# Mutating a nanobody against a BlaI/MecI/CopY family regulator

The target was a BlaI/MecI/CopY family transcriptional regulator from Lachnospiraceae.

Target sequence: MQTLTRKEEQIMQAVWQIGHPCLISEILKKDTTLKRNTVAPGIITLTKKGYLKVDSIGKSMTRTGRAYAPIVTQHAYDEQQKLIQCVVDSQTTKDGILNYIQLLIDTNQADDAFRANLKEKIEK

Starting nanobody, numbered sequentially along the chain: QVKLEESGGGLVQAGRSLRLSCAASEHLSSLIAVGWFRQAPGKERESVAVIITSSGKLSYADSVKGRFTISRDNAKKTLYLQMNSLKPEDTAVYYCAADVPRPDPEFSWGQGTQVTVSS

The two are predicted to dock like this:
Amino acid sequence: MQTLTRKEEQIMQAVWQIGHPCLISEILKKDTTLKRNTVAPGIITLTKKGYLKVDSIGKSMTRTGRAYAPIVTQHAYDEQQKLIQCVVDSQTTKDGILNYIQLLIDTNQADDAFRANLKEKIEK
Amino acid sequence: QVKLEESGGGLVQAGRSLRLSCAASEHLSSLIAVGWFRQAPGKERESVAVIITSSGKLSYADSVKGRFTISRDNAKKTLYLQMNSLKPEDTAVYYCAADVPRPDPEFSWGQGTQVTVSS
């Protein structure tokens, strides 16, 4: 998953908060600190990076736009950012992975299926 | 600049079928979306059927669902609209349209082809 710039992440946060396929005009309404000349090219980049897709096209010929939907969910992005942060904060990548597993345990995100699979891989 | 040329329109009796064709100057896969719009006299132009080229996702106006089928032949750079069970309400100029890949979407349009459905 490619990294996002601060502005690209800000655009994605607005898209995830909207919760349905959305137009650039809806993104601008959701976060009034964003400007069209930032969002329009940013959307193209986010589509190329695999974060967004064109979901549908407007039904009339008036200011019809492309409706964009996220490919990457906010949850998936946030979980990957947590993993990356654990790795960045650790002396080695292996320590970072272990710290991330500990984080999952400490926050009750290591369900029985995950624990069983992890145990199986360790006992090989 | 994509050029679009419609054909296949005409006068047809209600309940019958027509097939519209649209020849594009570019590969359809290079466009964001391709589709058919129509405009009846005194009304706004409205979407009839659209393909999102990257996903193949189809959408239809509620008034034509089950009767019209959009399809494409990428090798021939051609878009089709099969119109079955035609009604007088389907009478309109039908336009082929393409959403080209640029930051601000603006459709490229064909010249239109007249479809007239007699009762």

All structures and outcomes were computed rather than measured, with each effect reflecting how a predictive model rated the interface.

## Design 1: S54D/R102G

In the starting nanobody, Ser54 in CDR2 had no consistent contact with the target, while Arg102 in CDR3 hydrogen bonded through its backbone to target Arg66. The double mutant ranked higher and became the reference, the design on which further mutations were built and judged.

Asp54 found no steady partner either, Gly102 kept the backbone bond, and framework Arg45 lost contact with target Met61. The bond evidently needed no side chain at position 102. Both mutations made the binder more negative, but the contacts did not explain the gain or show which was responsible.

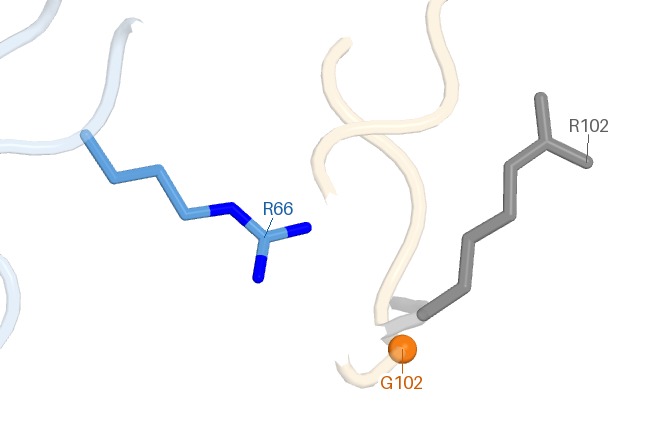
R102G beside target Arg66, with the old side chain in gray, the new residue in orange and the target in blue. Throughout, dashed lines are the polar contacts of just the one model drawn; the text follows the consensus of the predictions, so the two can differ.

## Design 2: A33V

Ala33 in CDR1 rested against target Ile57. With valine there, the design ranked about the same, and the reference was kept.

Val33 still touched target Ile57, but the binder shifted. Framework Phe37 reached target Ile57 and Thr64, and framework Glu44 formed a salt bridge with target Lys59. Meanwhile, binder Ser47 left that lysine, and binder Val50 and Phe107 left target Ile57. These gains and losses may have cancelled out.

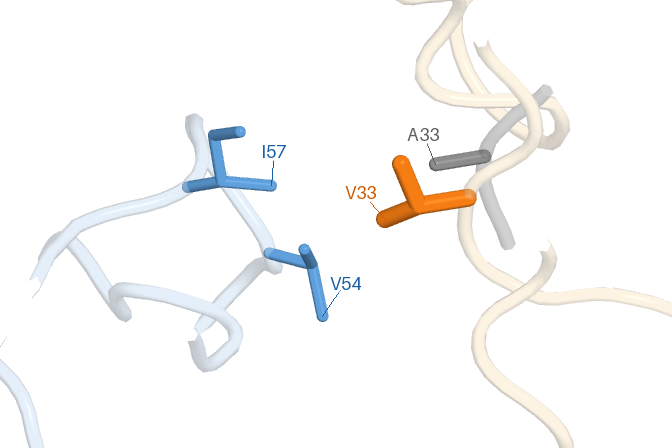
A33V with target Val54 and Ile57.

## Design 3: I32S/D99F

Ile32 in CDR1 lay against target Val54 and Arg66, and Asp99 in CDR3 touched the same arginine and formed a salt bridge with it. Replacing both gave a design predicted to bind far worse.

The binder could not be placed reliably, leaving no new contacts to interpret. Losing a hydrophobic contact and exchanging a small polar group for a bulky ring were both plausible causes.

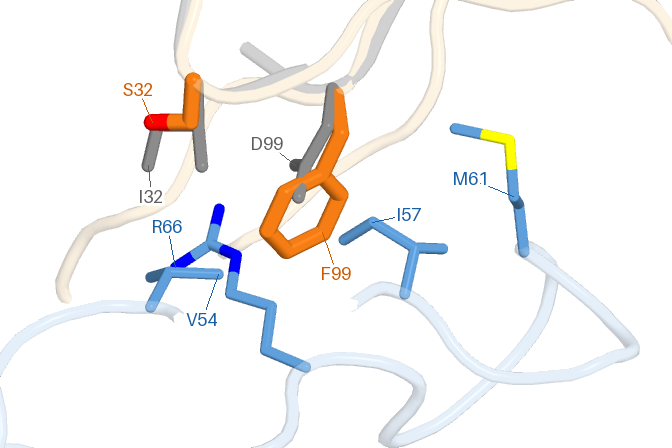
I32S/D99F laid onto the reference pose, with target Val54, Ile57, Met61 and Arg66.

## Design 4: P105E

Pro105 in CDR3 leaned on target Arg66. The glutamate variant ranked better and took over as the reference.

Glu105 hydrogen bonded to the backbone of target Arg66 and to target Tyr68, and packed against both. The pose shifted, bringing framework Phe37 onto target Thr64 and framework Glu44 into a salt bridge with target Lys59, which binder Ser47 no longer packed against. The gain probably came from a carboxylate that could reach out and accept hydrogen bonds, something a proline ring cannot do.

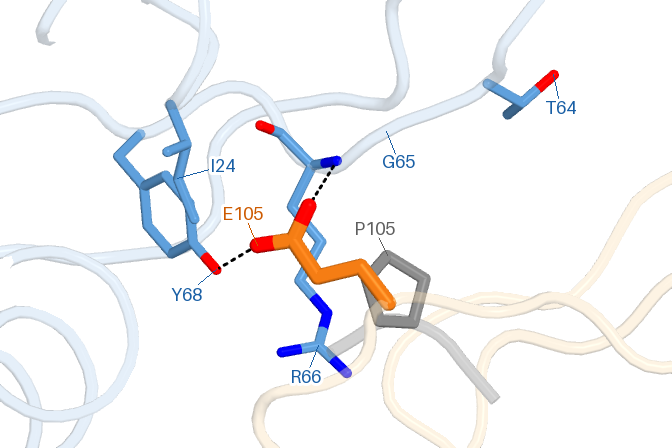
P105E among target Ile24, Thr64, Gly65, Arg66 and Tyr68.

## Design 5: I52L/E105D

Ile52 in CDR2 lay along target strand residues Asp55, Ser56 and Ile57, while binder Glu105 linked target Arg66 and Tyr68. This pair of mutations ranked far lower.

Leu52 touched target Val54 in place of Ile57. Asp105 kept the bond to the backbone of target Arg66 but lost target Tyr68, probably because it is one carbon shorter. New hydrogen bonds from binder Lys57 and Asp104, to target Asp55 and Arg66 respectively, did not compensate. Either mutation could have caused the drop.

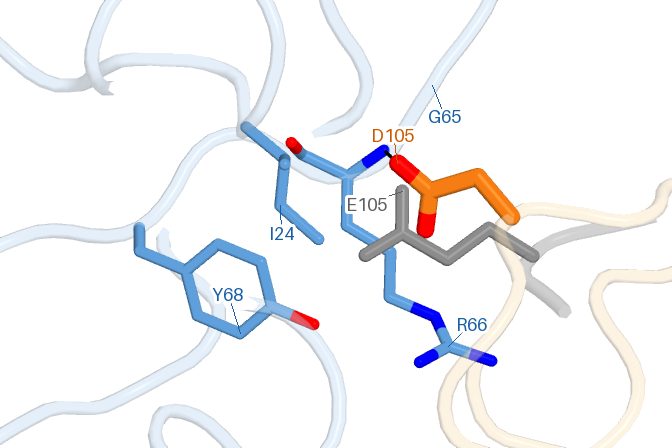
E105D with target Ile24, Gly65, Arg66 and Tyr68.

## Design 6: V100L

Val100 in CDR3 used its backbone to hydrogen bond with target Arg66. Leucine left the ranking essentially unchanged, so the reference retained valine.

Leu100 made the same bond. A contact through the main chain would be expected to tolerate a swap between similar side chains.

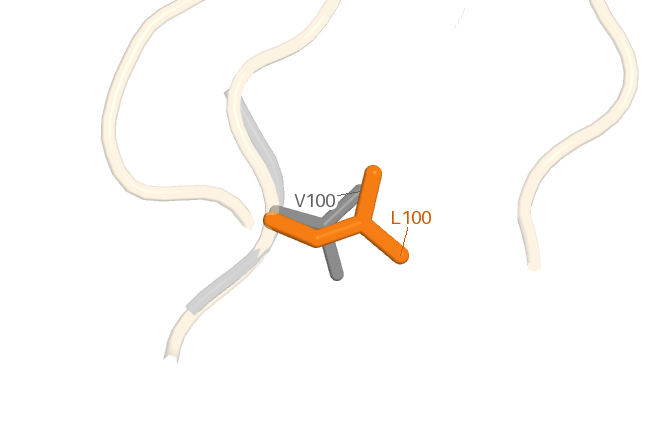
V100L, with no target residue near enough to be drawn.

## Design 7: P103M

Pro103 in CDR3 touched Ala40 in a target helix. The methionine variant ranked level with the reference and was not carried forward.

Met103 spread across target Ala40, Pro41 and Ile44. The wider hydrophobic contact may have been offset by the loss of proline's rigidity in the loop.

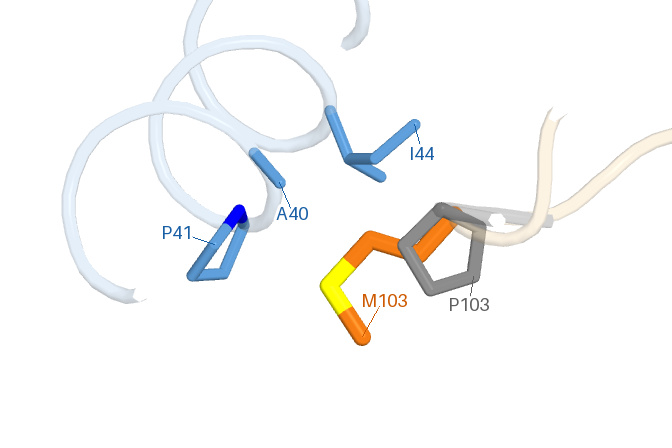
P103M beside target Ala40, Pro41 and Ile44.

## Design 8: P101L

Pro101 in CDR3 only grazed target Arg66. With leucine in its place, the nanobody was predicted to bind worse.

Leu101 reached target Ile44, Thr47 and Lys48. Binder Ser47 regained target Lys59, and binder Asp99 and Glu105 picked up target Thr64. However, binder Ile32, Phe37 and Glu44 lost their respective contacts with target Arg66, Thr64 and Lys59. Proline may have mattered for holding the loop in a shape that suited the rest of the interface.

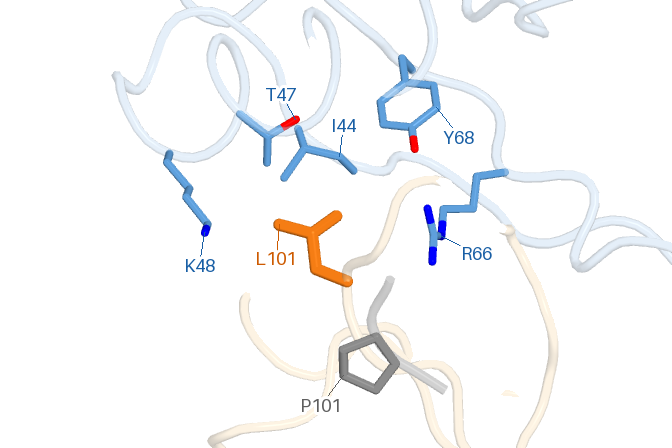
P101L with target Ile44, Thr47, Lys48, Arg66 and Tyr68.

## Design 9: D99Q/E105Y

Binder Asp99 paired with the charge of target Arg66, and binder Glu105 bonded to that residue's backbone and to target Tyr68. The design ranked far worse than the reference.

No trustworthy binding arrangement emerged. Placing larger, neutral side chains at both positions may have disrupted the fit around the arginine, though their effects could not be separated.

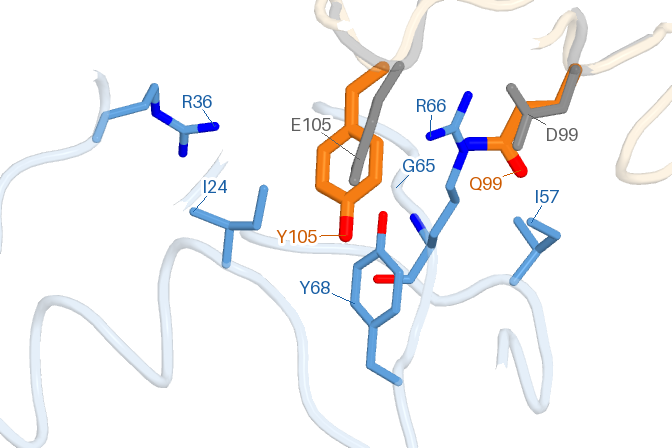
D99Q/E105Y superimposed on the reference pose, with target residues including Ile57, Arg66 and Tyr68.

## Design 10: I52M

Binder Ile52 sat against target Asp55, Ser56 and Ile57. Methionine at this position ranked lower.

Met52 touched the same residues, so the contacts offered no explanation. One possibility was that the stiffer, branched isoleucine fitted the strand better than a flexible chain.

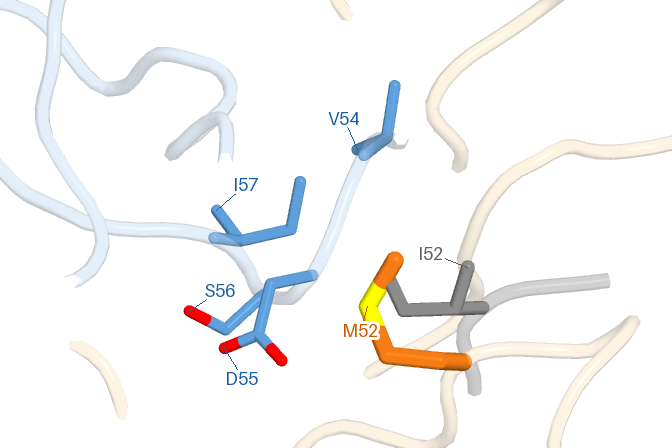
I52M alongside target Val54, Asp55, Ser56 and Ile57.

## Design 11: V100T/E105P

Binder Val100 and Glu105 both hydrogen bonded to target Arg66, and the glutamate also held target Tyr68. Predicted binding was far worse after the two mutations.

Thr100 preserved the backbone bond, whereas Pro105 merely brushed target Thr64 and Arg66. In the framework, Phe37 and Glu44 lost their partners, and Trp109 met target Met61. Loss of the glutamate's bonds seemed the likelier cause, but this design did not isolate it.

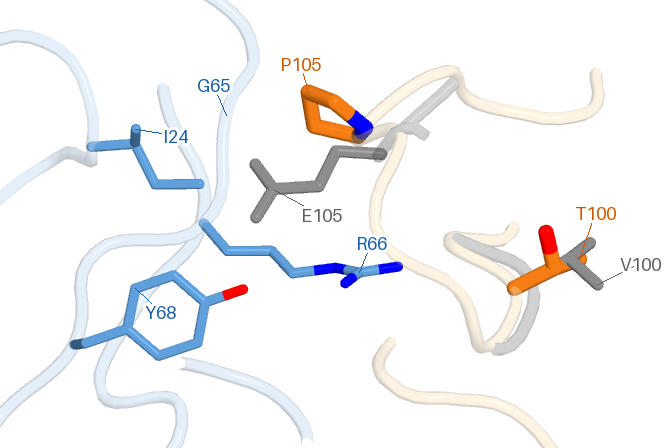
V100T/E105P with target Ile24, Gly65, Arg66 and Tyr68.

## Design 12: I52K/P101W

Binder Ile52 covered the target strand from Asp55 to Ile57, and binder Pro101 made only glancing contact with target Arg66. The resulting design ranked far lower.

Its position on the target was uncertain. A charge at a packing site, a large ring in place of a loop proline, or both could have been responsible.

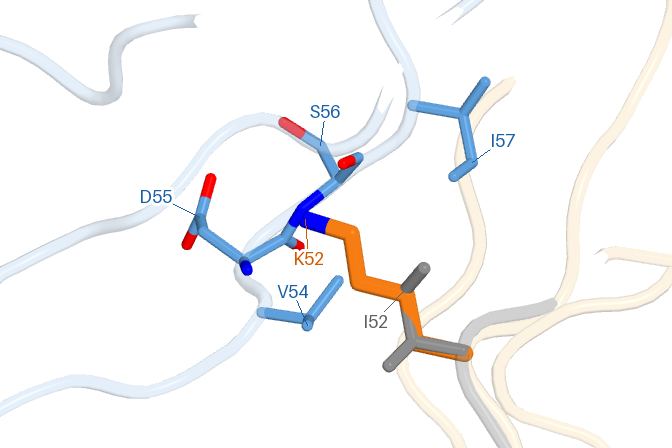
I52K overlaid on the reference pose, with target Val54, Asp55, Ser56 and Ile57.

## Design 13: D99N/V100L

Binder Asp99 and Val100 both engaged target Arg66, through a salt bridge and a backbone hydrogen bond respectively. This design was predicted to bind better and became the reference.

Asn99 replaced the salt bridge with a hydrogen bond and packed against target Ile57, while Leu100 kept the backbone bond. Because V100L alone had made little difference, D99N was the likely source of the gain, although the two may have cooperated. Position 99 apparently did not need a negative charge.

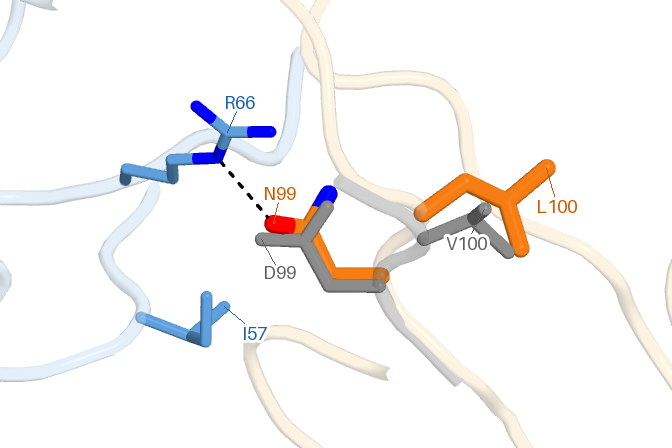
D99N/V100L with target Ile57 and Arg66.

## Design 14: K57S/N99G

Lys57 in CDR2 formed a salt bridge with target Asp55, and binder Asn99 contacted target Ile57 and Arg66. Together, the mutations ranked far worse.

The prediction gave no dependable placement. Each mutation removed a side chain that had made a polar contact, so either might have unsettled the complex.

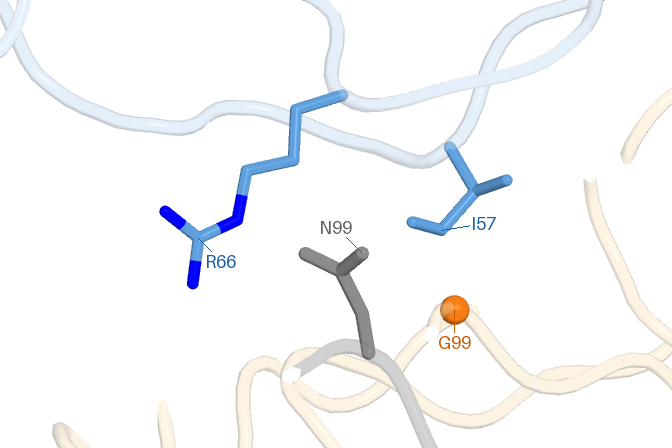
N99G with target Ile57 and Arg66.

## Design 15: K57H/G102A

Binder Lys57 paired with target Asp55, while the backbone of binder Gly102 bonded to target Arg66. The variant ranked far below the reference.

Ala102 retained its bond, but His57 scarcely reached target Asp55. Histidine is shorter than lysine and mostly uncharged, which probably cost the salt bridge. Alanine might also have restricted the loop's shape, so neither mutation could be blamed alone.

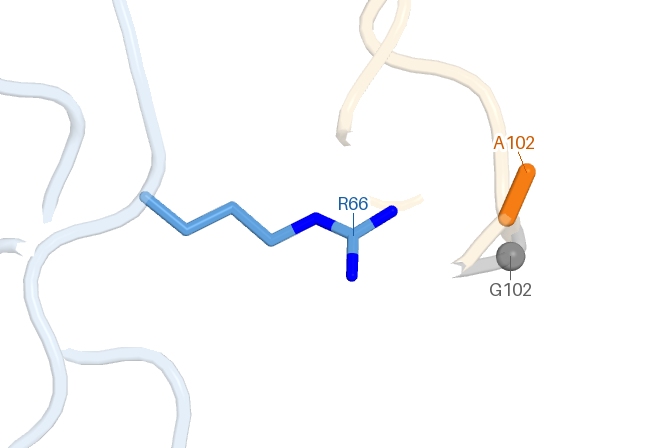
G102A beside target Arg66.

## Design 16: E105P

Binder Glu105 was hydrogen bonded to target Tyr68 and the backbone of target Arg66. Restoring the original proline made predicted binding far worse.

Pro105 only skimmed target Thr64 and Arg66, and binder Ile52 lost a contact with target Val54. This single mutation supported the inference that the glutamate's hydrogen bonds helped anchor CDR3.

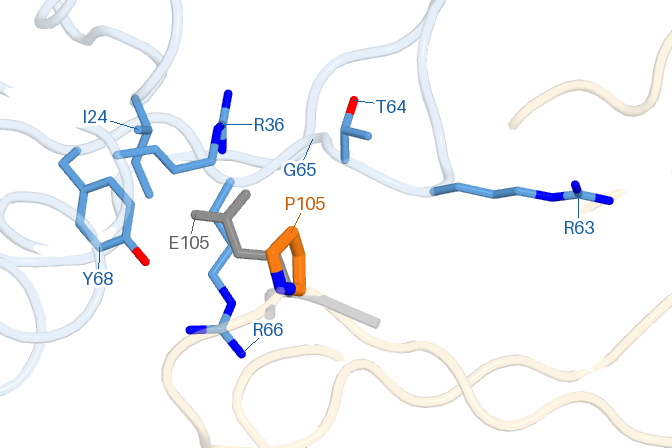
E105P among target residues including Thr64, Gly65, Arg66 and Tyr68.

## Design 17: N99G

Binder Asn99 rested on target Ile57 and hydrogen bonded to target Arg66. The glycine variant ranked far lower.

The binder could not be positioned with confidence. Glycine probably removed both contacts and may have loosened the loop. N99G was therefore enough to cause a large drop like that of design 14, leaving the effect of K57S unknown.

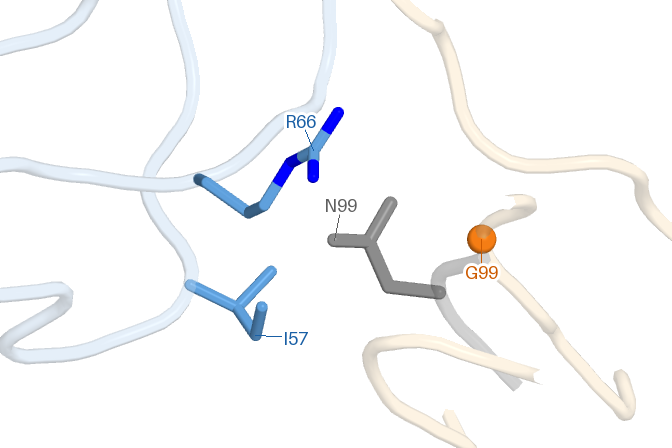
N99G near target Ile57 and Arg66.

## Design 18: V50L/P103Y

Val50 in CDR2 touched target Ile57, and binder Pro103 touched target Ala40. Enlarging both gave a design that ranked worse.

Leu50 stayed on target Ile57, Tyr103 covered target Ala40, Pro41 and Ile44, and binder Ile52 lost target Val54. Either larger residue might have disturbed the fit. As with P103M, broader contact with the helix came without a better ranking.

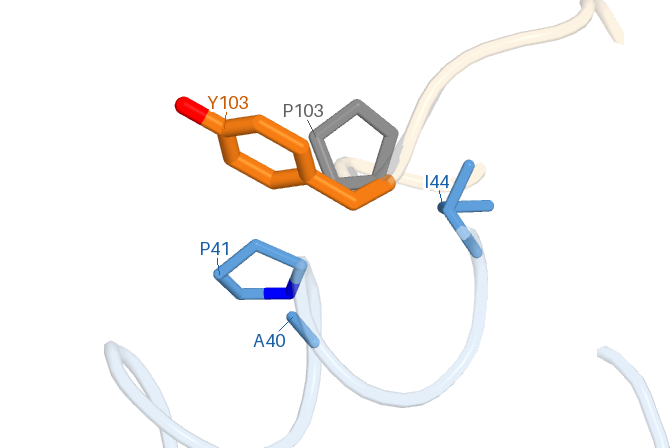
P103Y beside target Ala40, Pro41 and Ile44.

## The final design: S54D/D99N/V100L/R102G/P105E

Design 13 was the best overall. It ranked far higher than the starting nanobody, and its interface was predicted with moderate confidence.

Final sequence: QVKLEESGGGLVQAGRSLRLSCAASEHLSSLIAVGWFRQAPGKERESVAVIITDSGKLSYADSVKGRFTISRDNAKKTLYLQMNSLKPEDTAVYYCAANLPGPDEEFSWGQGTQVTVSS

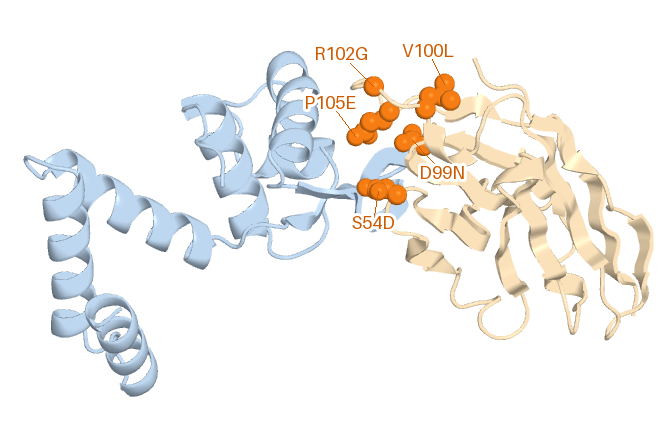
The whole final complex, with the target in pale blue, the binder in pale orange and side chains that differ from the start as orange spheres.

## What the predictions favored

The modelled interface centered on target Arg66 and the strand from Val54 to Ile57. The clearest preferences in the binder were glutamate at 105, long enough to bond with both target Tyr68 and the Arg66 backbone, and a compact polar residue at 99, preferably asparagine. Binder positions 100 and 102 held the same arginine through their backbones. Valine and leucine both suited 100, while glycine at 102 and aspartate at 54 were introduced only together.

Along the target strand, the predictions favored isoleucine at binder position 52, accompanied by hydrophobic Ile32, Ala33, Val50 and Phe107. The best design also kept salt bridges from binder Lys57 to target Asp55 and from binder Glu44 to target Lys59, with binder Phe37 against target Thr64, though none of these was tested alone.

The predictions argued against glycine at 99, proline at 105, methionine at 52 and leucine in place of Pro101. Larger residues at 99, aspartate or tyrosine at 105, and replacements for Lys57 appeared only in double mutants, all of which ranked far lower. Extending CDR3 side chains toward the target helix added contacts without improving predicted binding.